Designing a minibinder against tubulin-specific chaperone A from Coemansia

Target sequence: MASKTAWSPEALKRSLKIKASAVKRLVKDKAVYMTELKEQQQRIENMRAQQGVHEADIRKQNEVLEETLQMIPHIERRIKDSTKDLENLLLTVKVELGSSQEFADAKAAIQEAKNALPEDTTAAEAEDDAATADVVA

Starting binder: MRRRRRLRRSFYRLLRRYLRRKRRFLREEIAEVGDDDDDIELIIAIMLEELFDFAAFLLRRAR

Here is the predicted structure of the unmutated complex.
Amino acid sequence: MASKTAWSPEALKRSLKIKASAVKRLVKDKAVYMTELKEQQQRIENMRAQQGVHEADIRKQNEVLEETLQMIPHIERRIKDSTKDLENLLLTVKVELGSSQEFADAKAAIQEAKNALPEDTTAAEAEDDAATADVVA
Amino acid sequence: MRRRRRLRRSFYRLLRRYLRRKRRFLREEIAEVGDDDDDIELIIAIMLEELFDFAAFLLRRAR
């Protein structure tokens, strides 16, 4: 079973499609959290500019802000892991499917993910992503 | 200790937002792949793994 499924071009194309979609979903998820973060920051700023707002209400909004802030690194880790999984699949199928639309779409999804991640705080992390993307057999 | 109340309230807020996004994405994925059982199974497996990883994040946050 595994050998026939693993060799089937249709099964490999499906895996590419599904994993690429998962990467793109996570990227959209991060974009939504980033938007919510900015909206929450604006809400807190507006509340501070008004007199008579209870400090307890502002503290509650800061708790929500911190929750959203903590989701950002979590979702970024998920994007990185999902992207590496898709990159590994691309390497596995490059010979058989390198000309396929599904392969091209998966590469585009990886690029979207890299664009959505921070440039990195250190060269070591950027090194890890860039060095292994196309060079390794 | 009020850890249980705070965890429950924060858990609900984060989980509700997370599930709403995943429900939307699941709907989009199924519409794209149609009736293929193998594709649906893979999509569900990926989302379950993401859910468990999210749950681990919530538990870690509660510490």

All structures and outcomes here are a model's predictions, unverified by experiment.

1. Q: What does D53E+F54S do in the binder's second helix? A: The modelled interface deteriorates. In the starting design, Asp53 forms a salt bridge with target Arg78 and Phe54 rests on target Met71. The variant has no reliable placement. Serine gives up a large nonpolar surface, a plausible cause, but the swaps are not tested separately.

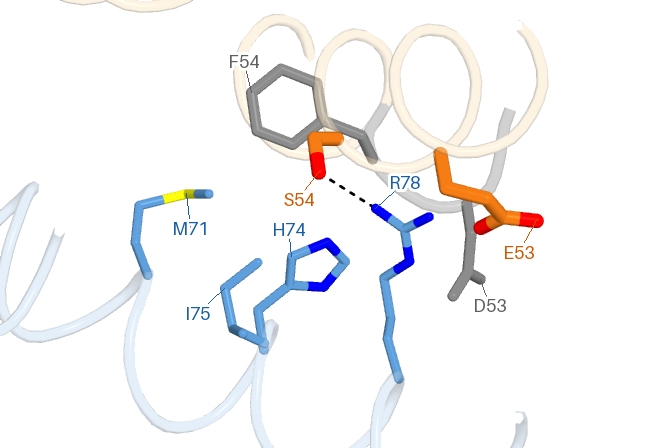
D53E+F54S near target Met71, His74, Ile75 and Arg78, with old side chains gray, new ones orange and target residues blue. In every panel, a dashed line is a polar contact in that particular model; the description keeps to bonds found in a majority of the models.

2. Q: What about F54L alone? A: It is inferior by the score. Leucine keeps the contact with target Met71 and adds His74, but the binder's Phe57 loses Met71. The aromatic ring may fit this patch in a way that also supports its neighbor.

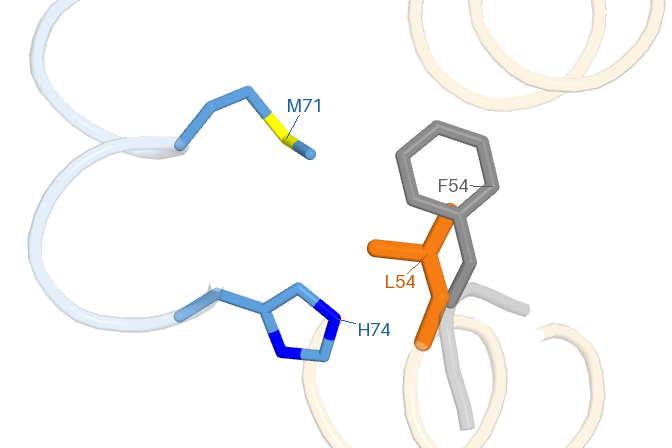
F54L beside target Met71 and His74.

3. Q: How does D36M+F54V fare? A: This binder is far less likely to bind, by the model. Its loop residue Asp36 had no steady target contact, while Phe54 covered target Met71. No convincing complex emerges. Valine may be too short for that job, though the loop swap could also contribute.

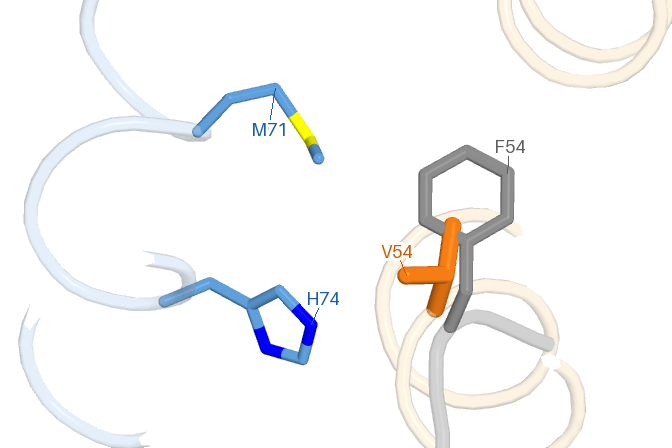
F54V beside target Met71 and His74.

4. Q: What follows from F57T, one turn further along? A: The predicted interface gets worse. Phe57 lay across target Gln70, Met71 and His74, whereas threonine only grazes His74 and Arg77. The binder's Arg17 gains a salt bridge to target Glu67 and its Phe54 reaches His74, but its Ser10 loses a hydrogen bond to Glu67. The gains apparently cannot replace a broad ring.

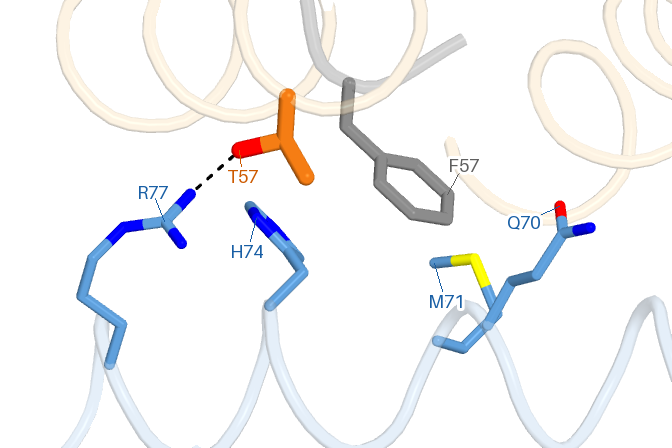
F57T with target Gln70, Met71, His74 and Arg77.

5. Q: What does D36A+D39V do around the binder's loop? A: It scores below the current lead. Asp39 touched target Ile18 and paired with Arg14, while neither new side chain holds a steady contact. The binder shifts, and its Asp37 and Asp38 engage Arg14 instead. It loses its links from Arg21 to target Asp29 and from Glu29 to target Ser21, and its Arg6 nears the like-charged target Arg59. The cost may lie in this wider rearrangement.

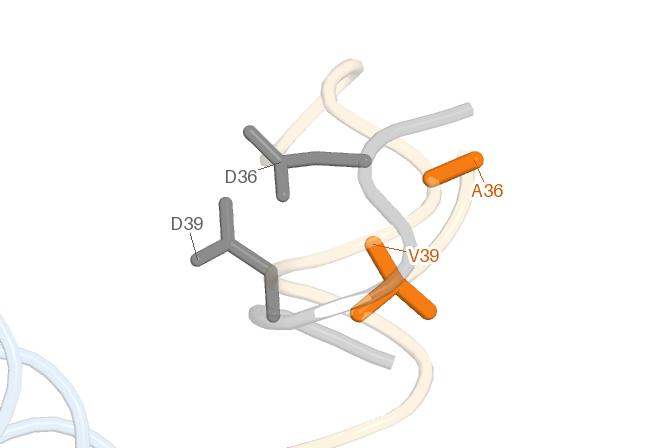
D36A+D39V with the old binder laid onto the new pose, and no target residue close enough to draw.

6. Q: And Y18I+E50P, with one swap in each helix? A: The modelled interface deteriorates sharply. Tyr18 only brushed target Tyr33, and Glu50 only brushed target Arg25 and Leu26, yet the variant finds no dependable position. Those light contacts explain little. Proline lacks a backbone amide hydrogen and may disrupt the second helix.

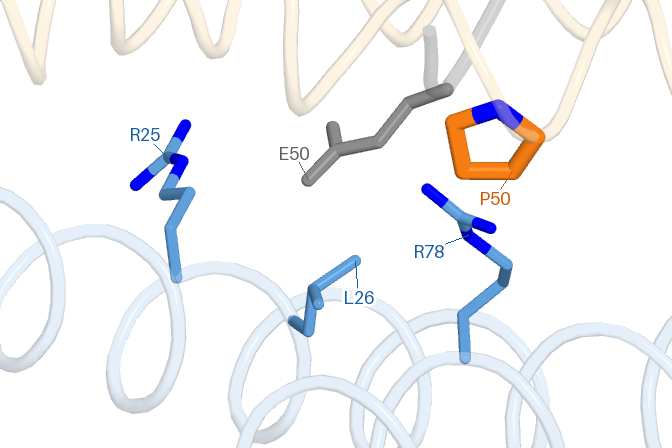
E50P near target Arg25, Leu26 and Arg78.

7. Q: How does K22E+F25L play out in the first helix? A: Binding becomes less likely, by the model, and the binder's placement is uncertain. Lys22 formed a salt bridge with target Asp29, and Phe25 leaned on target Arg25 and Asp29. Glutamate could turn attraction into repulsion, while leucine offers less surface. Either might account for the drop.

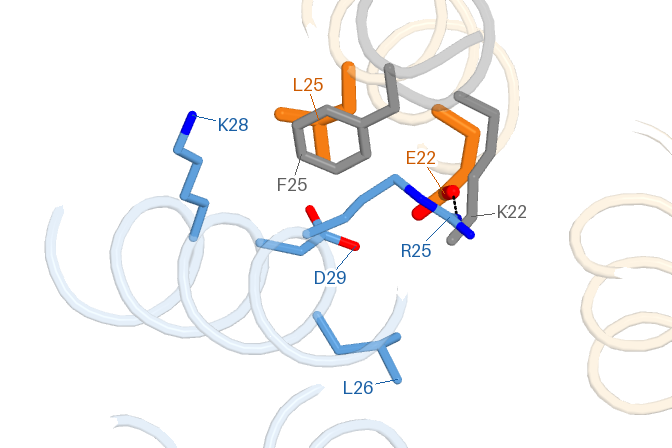
K22E+F25L with target Arg25, Leu26, Lys28 and Asp29.

8. Q: What happens with E50T+D53T? A: The result is far inferior by the score, with no trustworthy arrangement of the two chains. The swaps remove two acids near target Arg25 and Arg78, including the binder's Asp53, which paired with Arg78. Lost charge attraction is a likely factor, and threonine is also a mediocre helix former.

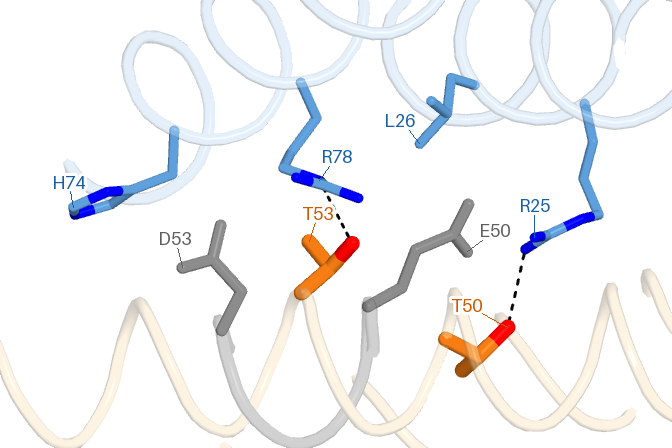
D53T+E50T with target Arg25, Leu26, His74 and Arg78.

9. Q: What does S10Y+D53T bring? A: Predicted binding becomes much less likely. Ser10 donated a hydrogen bond to target Glu67, and Asp53 paired with target Arg78. The model cannot settle on a complex. Tyrosine may crowd the serine's spot, but D53T also featured in trial 8, so the cause remains open.

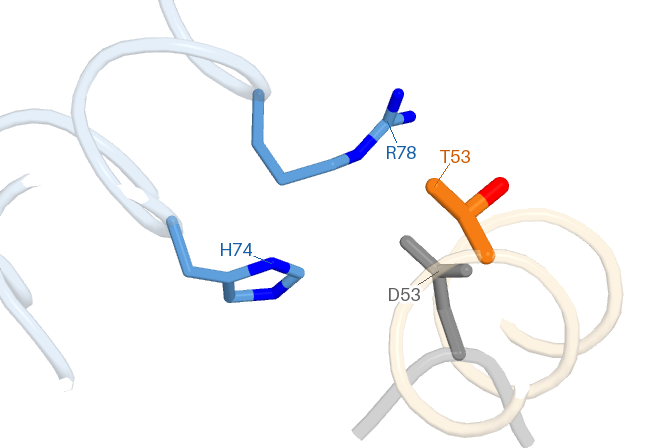
D53T beside target His74 and Arg78.

10. Q: What is the effect of L14M in the first helix? A: The modelled interface improves, and this design becomes the current lead. Methionine touches target Glu67 and Met71 just as leucine did, while the binder's Phe54 now reaches target His74. A flexible, unbranched side chain may let this nonpolar cluster settle more snugly.

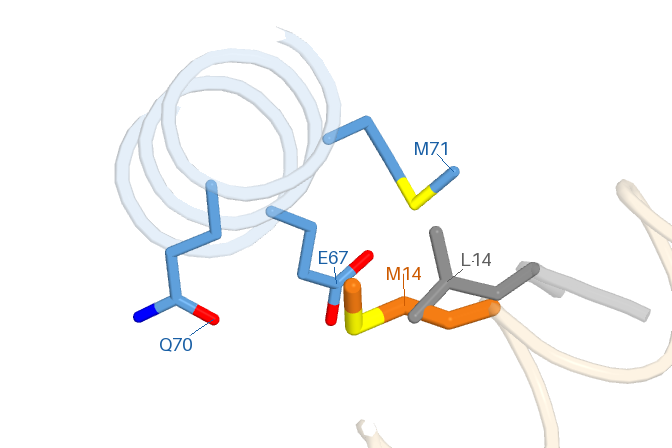
L14M with target Glu67, Gln70 and Met71.

11. Q: How does R17K+E49R compare with the current lead? A: It is superior by the score, so both swaps carry forward. Lys17 keeps arginine's salt bridge to target Glu36 and lies against that residue, but drops the hydrogen bond to target Thr68. Glu49 skimmed target Arg78, and Arg49 has no steady partner. The binder's Ile46 gains target Ala22, while its Arg21 loses the salt bridge to target Asp29. Closer packing may help, but neither swap can claim the credit.

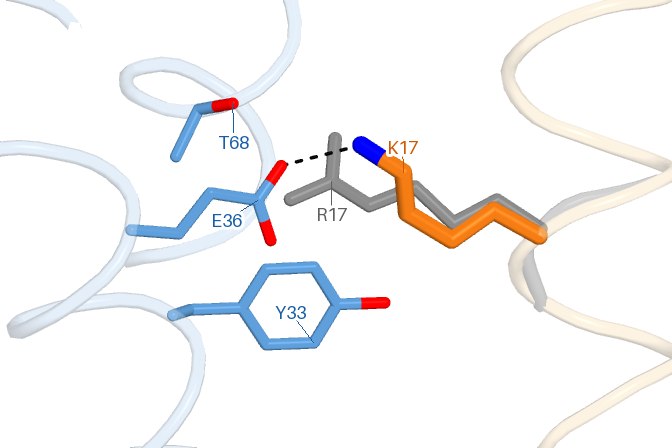
R17K with target Tyr33, Glu36 and Thr68.

12. Q: What comes of R6K+R61A, near the binder's two ends? A: The model rates it less likely to bind. Lys6 still touches target Glu63 but lacks arginine's salt bridge. Ala61 hardly reaches target Gln70, to which Arg61 was hydrogen bonded. The binder's Ser10 and Arg13 gain packing against target Glu67, seemingly too little to offset two lost polar links.

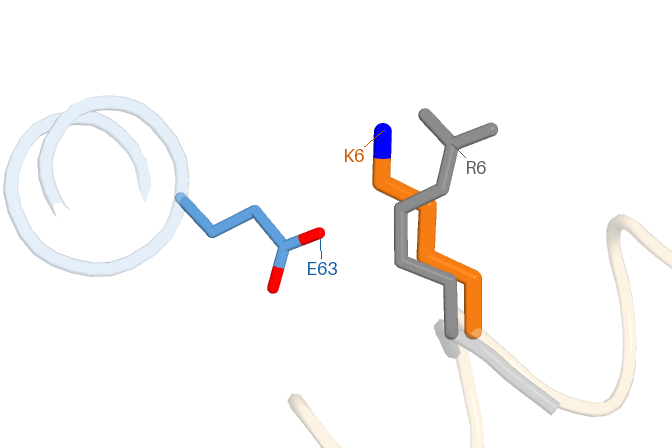
R6K beside target Glu63.

13. Q: What does E50I do by itself? A: The modelled interface deteriorates greatly. In the current lead, Glu50 forms a salt bridge with target Arg25. Isoleucine sits against target Leu26 instead, and the binder's Tyr18 gains target Met71. This position seems to need negative charge more than nonpolar contact, consistent with trials 6 and 8.

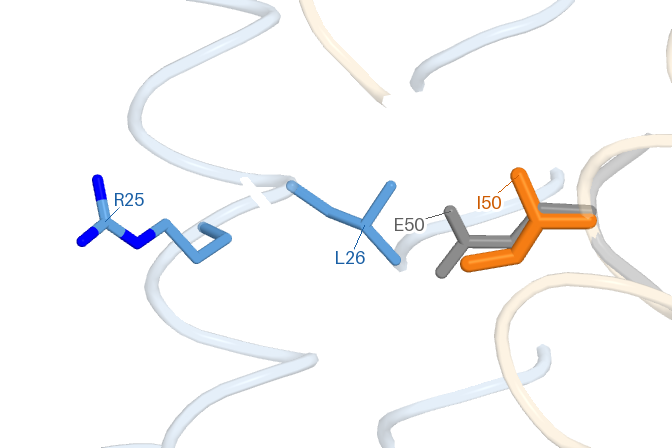
E50I with target Arg25 and Leu26.

14. Q: How does S10V+I43V turn out? A: It falls far below the current lead by the score. Val10 cannot make serine's hydrogen bond to target Glu67, and Val43 keeps only a faint hold on target Ile18, which Ile43 rested against. The binder's Arg6 also lets go of target Glu63. Both ends of the interface appear to loosen.

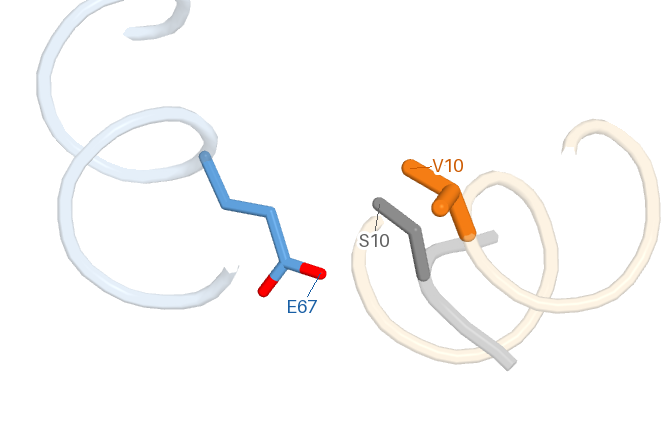
S10V beside target Glu67.

15. Q: And S10N alone? A: By the model, this variant is much less likely to bind. Asparagine is polar, yet it lies against target Glu67 without making serine's hydrogen bond. The binder's Arg6 again loses target Glu63. With the tyrosine and valine results, this suggests that both serine's small size and its hydroxyl matter.

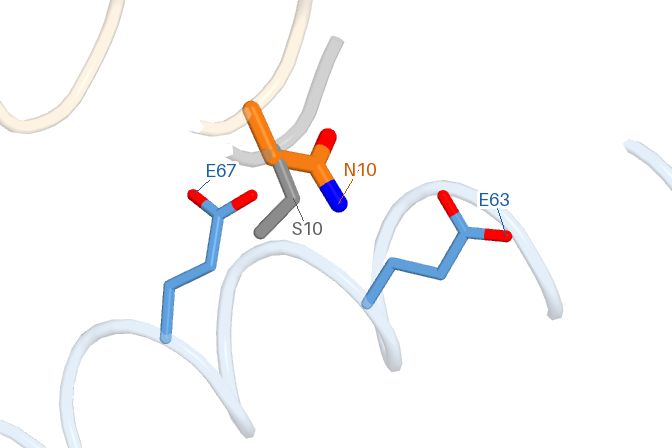
S10N with target Glu63 and Glu67.

16. Q: What is the outcome of K17R+F57H? A: The predicted interface worsens considerably. Arg17 keeps the salt bridge to target Glu36 and adds links to Glu67 and Thr68. His57 touches target Gln70 and His74 and hydrogen bonds to Gln70's backbone, but loses the Met71 contact that Phe57 had. That loss echoes trial 4, though undoing the Lys17 swap may also matter.

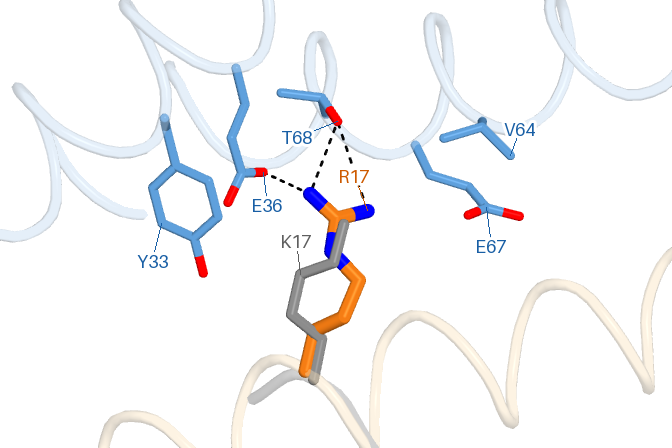
K17R with target Tyr33, Glu36, Val64, Glu67 and Thr68.

17. Q: What does F25W+D39G change? A: The design is more likely to bind, by the model, and takes over as the current lead. Phe25 touched target Arg25, and the larger Trp25 covers target Ala22 too. Gly39 gives up aspartate's salt bridge to target Arg14 and most of its contact with Ile18, but the binder's Asp38 now lies against Arg14. Its Glu50 pairs with target Arg78, although its Arg49 also approaches that positive charge. The wider ring is a plausible source of the gain, but it is not tested alone.

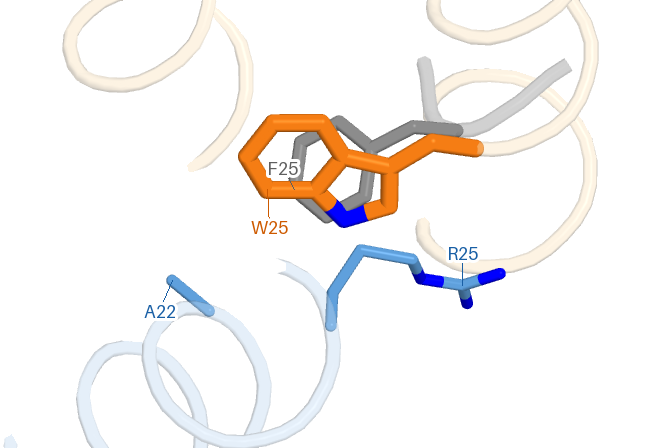
F25W with target Ala22 and Arg25.

18. Q: Where does Y18F+L42E leave the design? A: It is about level by the score, so the current lead stays. Tyr18 grazed target Tyr33 and Met71, and Phe18 makes no steady contact. Glu42 keeps leucine's contacts with target Ser15 and Ile18, adding a hydrogen bond to Ser15 and a salt bridge to Lys19. However, the binder's Glu29 loses its salt bridge to target Arg25, and its Asp38 no longer lies against target Arg14. Gains and losses may cancel.

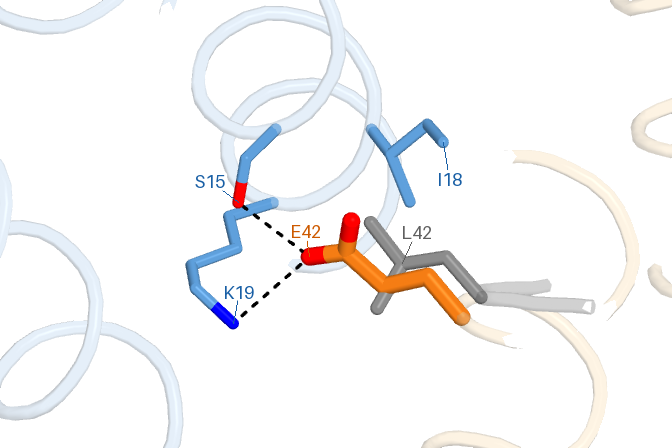
L42E with target Ser15, Ile18 and Lys19.

The best design overall comes from trial 17 and carries L14M+R17K+F25W+D39G+E49R. It is far superior to the start by the score, and the model is confident in its interface.

Final binder: MRRRRRLRRSFYRMLRKYLRRKRRWLREEIAEVGDDDDGIELIIAIMLRELFDFAAFLLRRAR

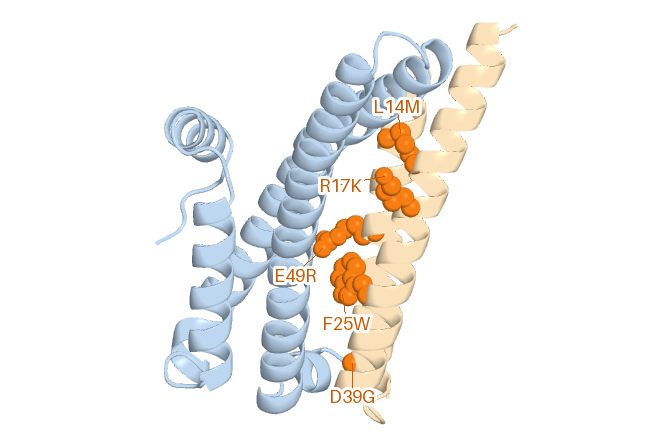
The whole final complex, with the target pale blue, the binder pale orange and side chains that differ from the start as orange spheres.

What does this target want from a binder? The predictions favor nonpolar cover for target Met71, supplied by the binder's Met14, Phe54 and Phe57, with phenylalanine preferred over every replacement tried at the last two positions. A second patch, target Ile18 and Ala22, takes the binder's Leu42, Ile43, Ile46 and a large ring at position 25. Position 42 appears to tolerate glutamate too.

Around these patches, the predictions favor matching charges. The binder's Arg6, Arg13, Lys17, Arg21 and Lys22 face target Glu63, Glu67, Glu36 and Asp29. Its acids Glu28 and Glu29 meet target Arg25, Asp36 and Asp38 meet target Arg14, and Glu50 and Asp53 meet target Arg78. Two hydrogen bonds are also worth keeping, from the binder's Ser10 to target Glu67 and from its Arg61 to target Gln70.

The model argues against enlarging the binder's Ser10, shrinking its Phe54 or Phe57, or removing the charge at its position 50. Paired swaps also caution against proline within a helix and against losing the binder's Asp53. Extra contacts alone are a poor guide, since several variants gain them and still score lower.